Engineer: The target is a DUF6957 domain-containing protein from Gammaproteobacteria: MTDDEALKFMRNKRLNVEFCLVRDWIWIDLNVTPAQLAELEKTRRQPVIIFSHRVIYDSMRRWDVGDLVRTSLLHEFRDGFLFQTLNTDYVLLGEGMRKRVALETVGRIFF

The starting nanobody, numbered sequentially, is: QVQLQESGGGLVQPGGSLRLSCIASGRISSSYDMGWFRQVPGKERTFVSGIDGFEGDTYYVNSVKGRFTISRDRAKNTVYLQMNSLKPEDTAVYYCAAGKGGGLGSYWGQGTQVTVSS

Analyst: All structures and binding effects here are computed predictions and may be mistaken.

Engineer: What does D33S/E55D do to the nanobody?

Analyst: It is predicted to bind far worse. In CDR1, D33 formed a salt bridge with target R70 and touched F111. In CDR2, E55 hydrogen-bonded to target T85 and the backbone of L86 and N87. The candidate has no reliable pose. Losing the charge opposite R70 is a plausible cause, but the substitutions are not separated.

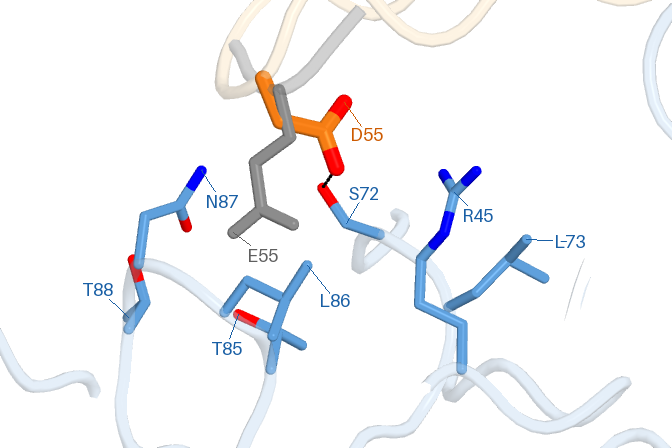
E55D near target T85, L86 and N87, with the old side chain gray, the new one orange and target residues blue. These views use one predicted model apiece and draw its polar contacts as dashes; the discussion ignores those that don't recur across predictions.

Engineer: What about S31W/F54N?

Analyst: Predicted binding is improved, and this becomes the parent sequence. S31 in CDR1 had no steady contact, whereas tryptophan lies against target M60 and R62. In CDR2, F54 rested against target R62 and W63, and the smaller, polar asparagine hydrogen-bonds to R62. Either change could be responsible.

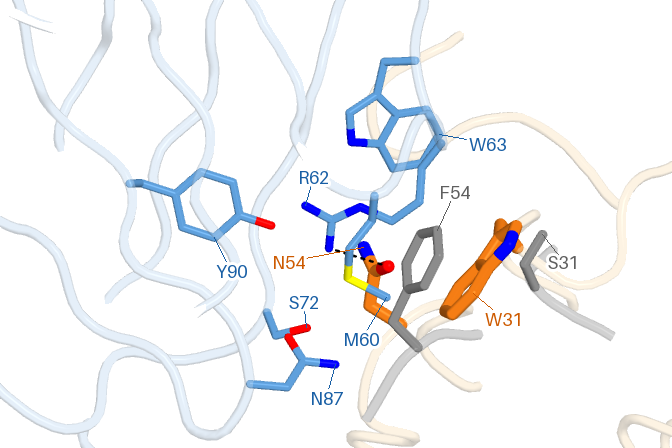
S31W and F54N near target M60, R62 and W63.

Engineer: And G35A/E55D on that parent?

Analyst: The pair is predicted to impair binding. Alanine in CDR1 presses against target F111, which glycine only grazed. D55 keeps hold of target S72 and L86 but gives up T85 and N87. This candidate cannot tell us which change costs more.

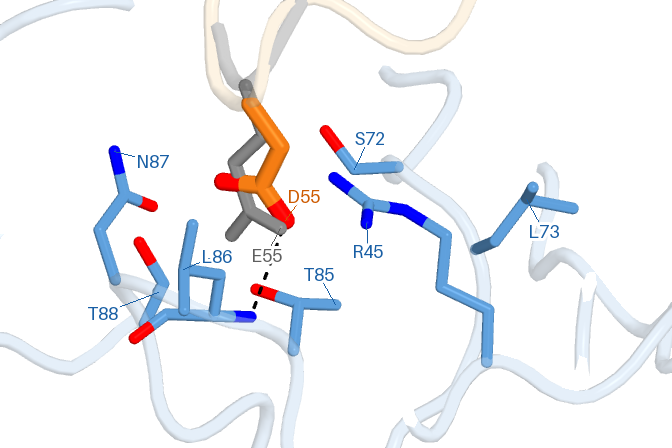
E55D near target S72, T85, L86 and N87.

Engineer: How does G102P fare in CDR3?

Analyst: It is predicted to be harmless. Glycine brushed target F51, L68, R70 and I109, while proline sits against F51, R108 and I109. The rigid ring appears to fit without offering an advantage, so the parent sequence stays.

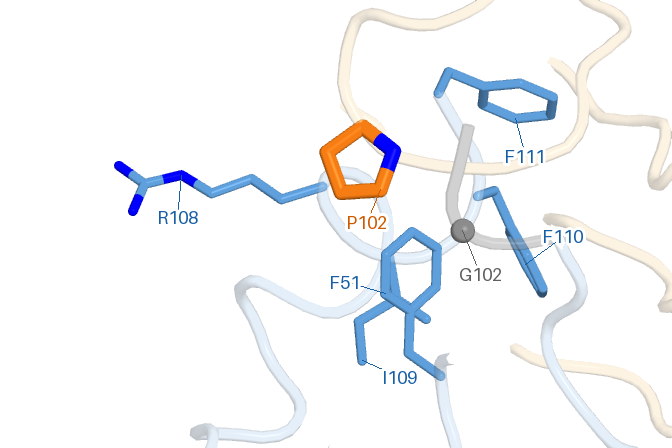
G102P near target F51, R108 and I109, with the old binder overlaid on the new pose.

Engineer: What happens with D52N/L104F?

Analyst: Predicted binding is sharply reduced, with no dependable pose. D52 in CDR2 made a salt bridge to target R70 and a hydrogen bond to S72, while L104 in CDR3 only skimmed F111. Asparagine keeps aspartate's shape but lacks its charge, which may matter, though the phenylalanine could contribute too.

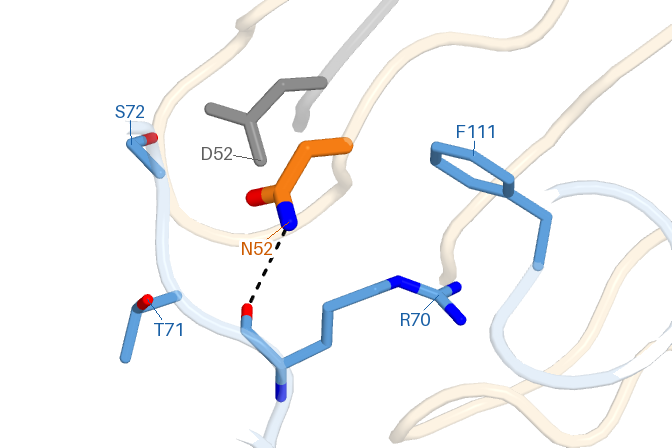
D52N near target R70 and S72.

Engineer: What about G35V alone?

Analyst: It is inferior by the score. Valine contacts target F110 and F111, and binder K100 gains a salt bridge with target D64, so the contacts don't explain the decline. Since the alanine candidate also fell behind, I suspect this spot has little room for a side chain.

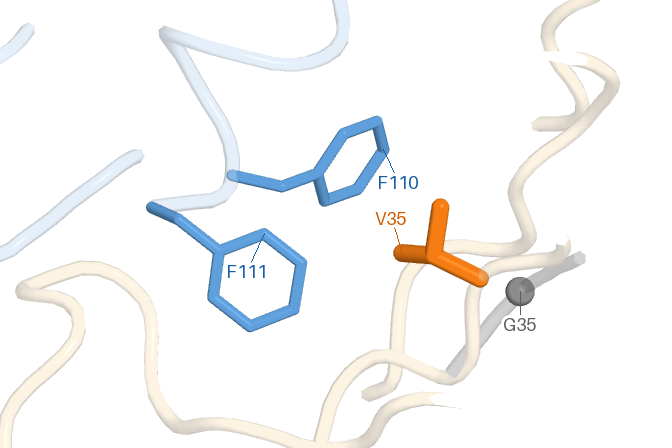
G35V near target F110 and F111.

Engineer: And D52E/G101L?

Analyst: That candidate is predicted to bind much worse. The longer glutamate still hydrogen-bonds to target S72 but loses the R70 salt bridge, so charge alone may not suffice. In CDR3, leucine loses glycine's backbone hydrogen bond with R70 and hardly reaches target L68. Both changes remove a link to the same arginine, and either could be costly.

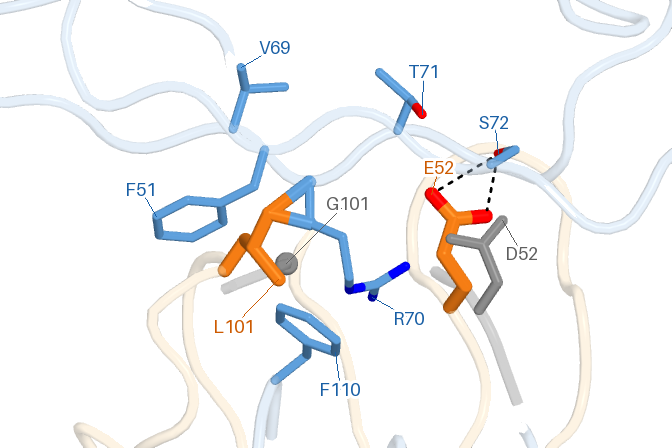
D52E and G101L near target R70 and S72.

Engineer: How does D33Y/D52T do?

Analyst: It is predicted to be very harmful, and no credible pose emerges. Both aspartates paired with target R70, and neither tyrosine nor threonine carries a negative charge. That fits R70 being an anchor, without showing which aspartate matters more.

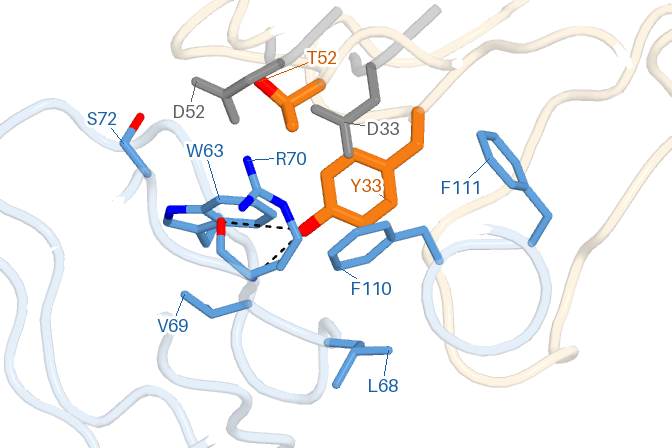
D33Y and D52T near target R70, S72 and F111.

Engineer: What if W31S restores the original serine?

Analyst: Predicted binding is unchanged. The tryptophan's contacts with target M60 and R62 disappear, as does binder N54's hydrogen bond to R62, while small contacts appear elsewhere. This candidate differs from the start only by F54N, so that substitution probably supplied the earlier gain. The parent sequence keeps W31.

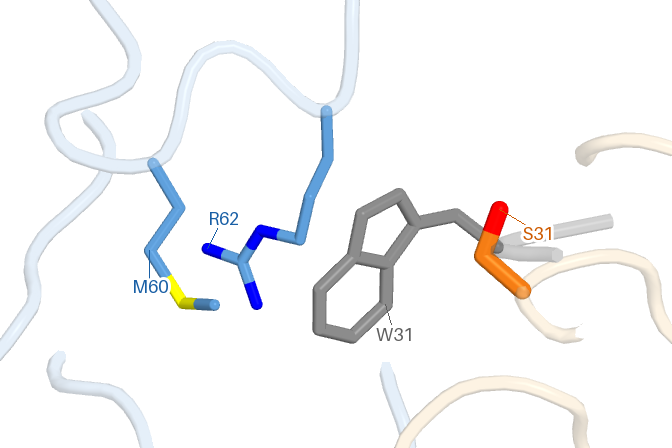
W31S near target M60 and R62.

Engineer: What does G102K do?

Analyst: Predicted binding is reduced. Lysine replaces glycine's light contacts with a salt bridge to target D67, but binder K100 loses its own bridge to that residue, and W31 leaves target R62. The new lysine may simply compete for a partner already in use.

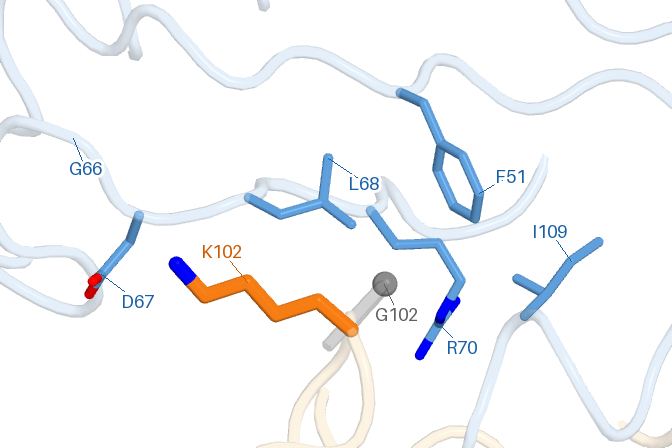
G102K near target D67 and L68.

Engineer: And G103R next door?

Analyst: It is predicted to bind worse. Glycine lay lightly against target L68, I109, F110 and F111. Arginine keeps only a faint contact with L68 and finds no salt bridge. A long, charged side chain seems poorly suited to these hydrophobic neighbors.

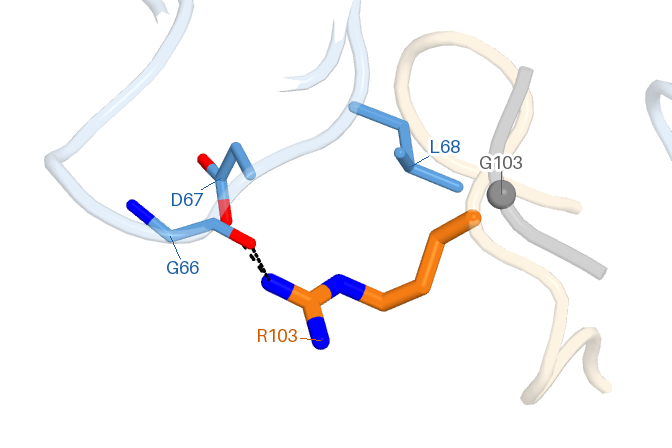
G103R near target G66, D67 and L68.

Engineer: What about G50S/L104F?

Analyst: By the score, it is inferior. Serine in CDR2 moves into contact with target F111, which glycine scarcely met. F104 finds no steady partner, and binder Y59 loses target F110. Crowding around F111 is possible, but neither substitution can be singled out.

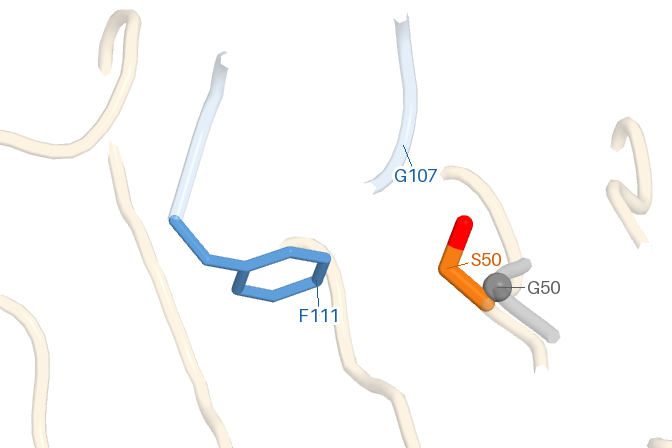
G50S near target G107 and F111.

Engineer: How does E55D fare by itself?

Analyst: It is predicted to be helpful, and it joins the parent sequence. Aspartate gives up target T85 and N87, keeps the hydrogen bond to L86's backbone, and adds hydrogen bonds with S72 and, through its own backbone, R45. Binder K100 also gains a salt bridge with target D64. The shorter acid may let the loop settle more snugly. This points to D33S and G35A as the liabilities in the earlier pairs.

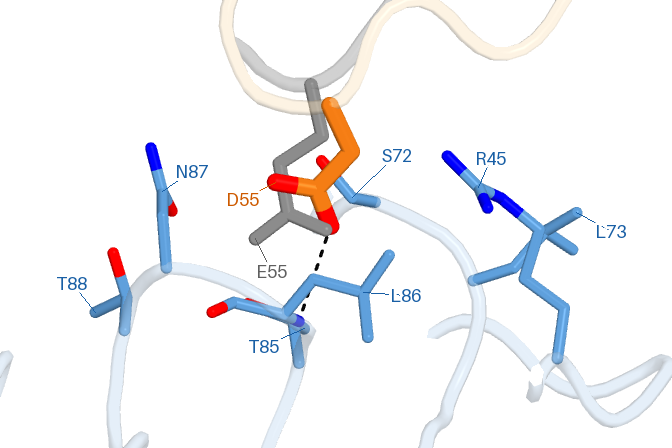
E55D near target R45, S72 and L86.

Engineer: What does N54K do on this parent?

Analyst: Predicted binding stays about level, so N54 remains. Asparagine hydrogen-bonded to target R62 and N87. Lysine merely leans on N87, while binder D55 picks up a hydrogen bond there. Asparagine's bonds look dispensable, and the earlier gain may have come from replacing phenylalanine with something polar.

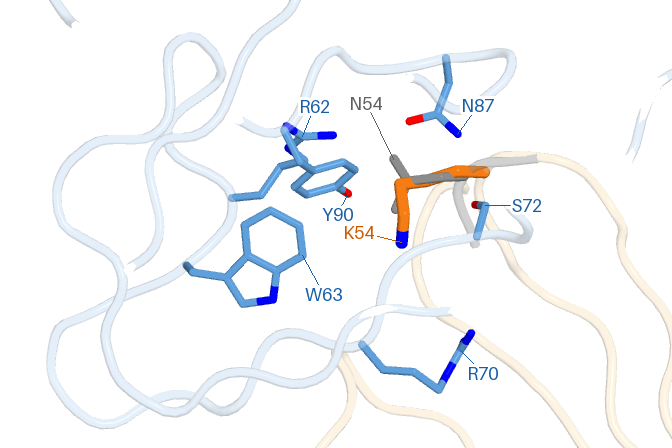
N54K near target R62 and N87.

Engineer: And G101S?

Analyst: It is predicted to improve binding, so it is carried forward. Glycine offered a backbone hydrogen bond with target R70. Serine nestles against W63 and R70 and hydrogen-bonds to the backbone of L68 and R70. A small hydroxyl side chain can satisfy exposed backbone groups, which the leucine tried earlier cannot.

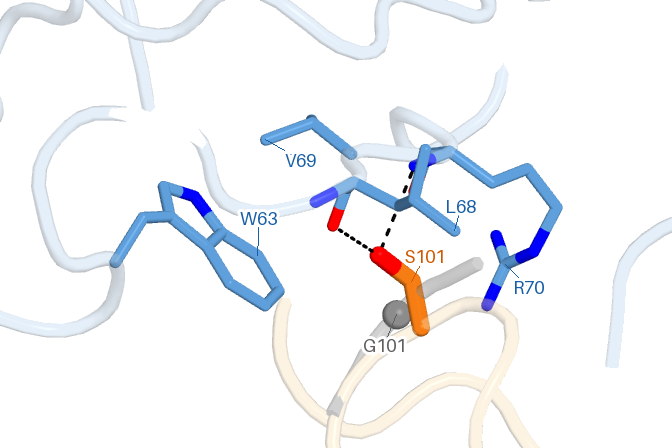
G101S near target W63, L68 and R70.

Engineer: What happens with G103T?

Analyst: It is predicted to be neutral, and the parent sequence keeps glycine. Where glycine just brushed target F111, threonine and binder L104 both form backbone hydrogen bonds with it, for no net benefit. The position seems to tolerate a compact side chain better than arginine.

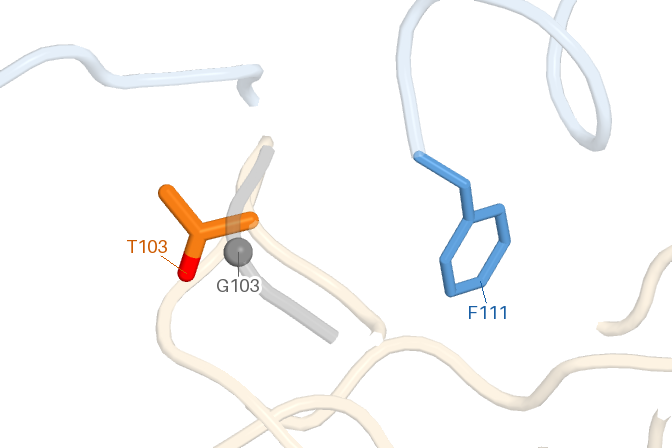
G103T near target F111.

Engineer: What about Y59R?

Analyst: Predicted binding is greatly reduced, and the pose becomes uncertain. Y59 in CDR2 covered target L103, V106 and F111. Arginine would put a charge on that hydrophobic patch and remove the aromatic ring, which likely explains the loss.

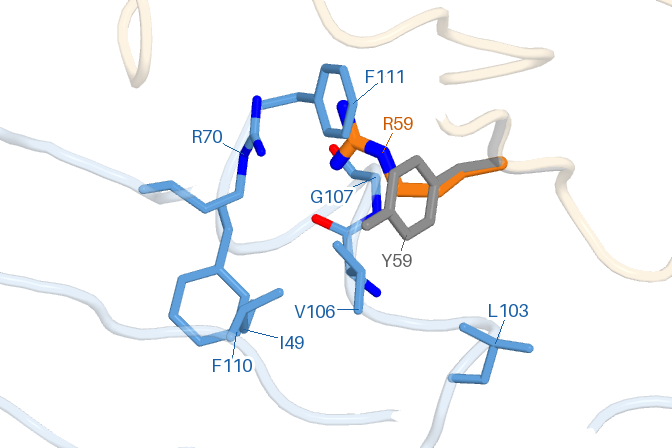
Y59R overlaid on the parent's pose, near target L103, V106 and F111.

Engineer: Which design comes out best overall?

Analyst: The one carrying S31W/F54N/E55D/G101S, which has a confidently modelled interface and is predicted to bind far better than the start: QVQLQESGGGLVQPGGSLRLSCIASGRISSWYDMGWFRQVPGKERTFVSGIDGNDGDTYYVNSVKGRFTISRDRAKNTVYLQMNSLKPEDTAVYYCAAGKSGGLGSYWGQGTQVTVSS

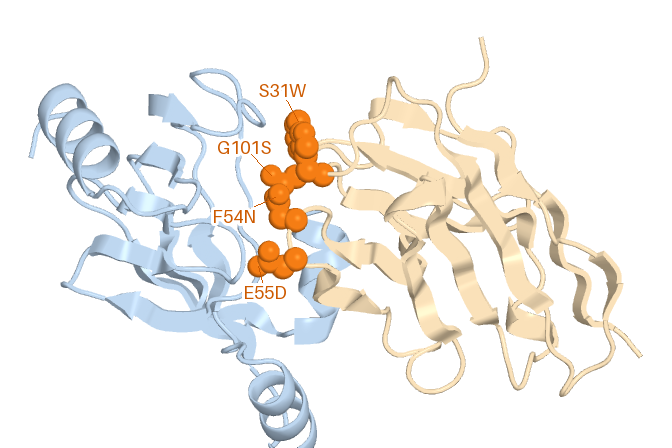
The final complex, with the target pale blue, the binder pale orange and side chains that differ from the start as orange spheres.

Engineer: So what does this target want from a binder?

Analyst: The predictions favor aspartates at binder positions 33 and 52, both facing target R70, although neither was changed alone. They favor tyrosine at 59 over the target's hydrophobic L103, V106 and F111. Binder D57 pairs with target R45, and K100 with D64 and D67, but those positions were never varied.

Around that core, the modelled gains come from modest polar side chains: asparagine at 54, where lysine does about as well, aspartate at 55 beside target S72 and L86, and serine at 101 against the backbone of L68 and R70. Position 31 accepts serine or tryptophan.

The predictions argue against removing the acids around target R70, enlarging binder G35, or putting long positive side chains at 59, 102 or 103. Extra contacts alone are no guarantee of better predicted binding.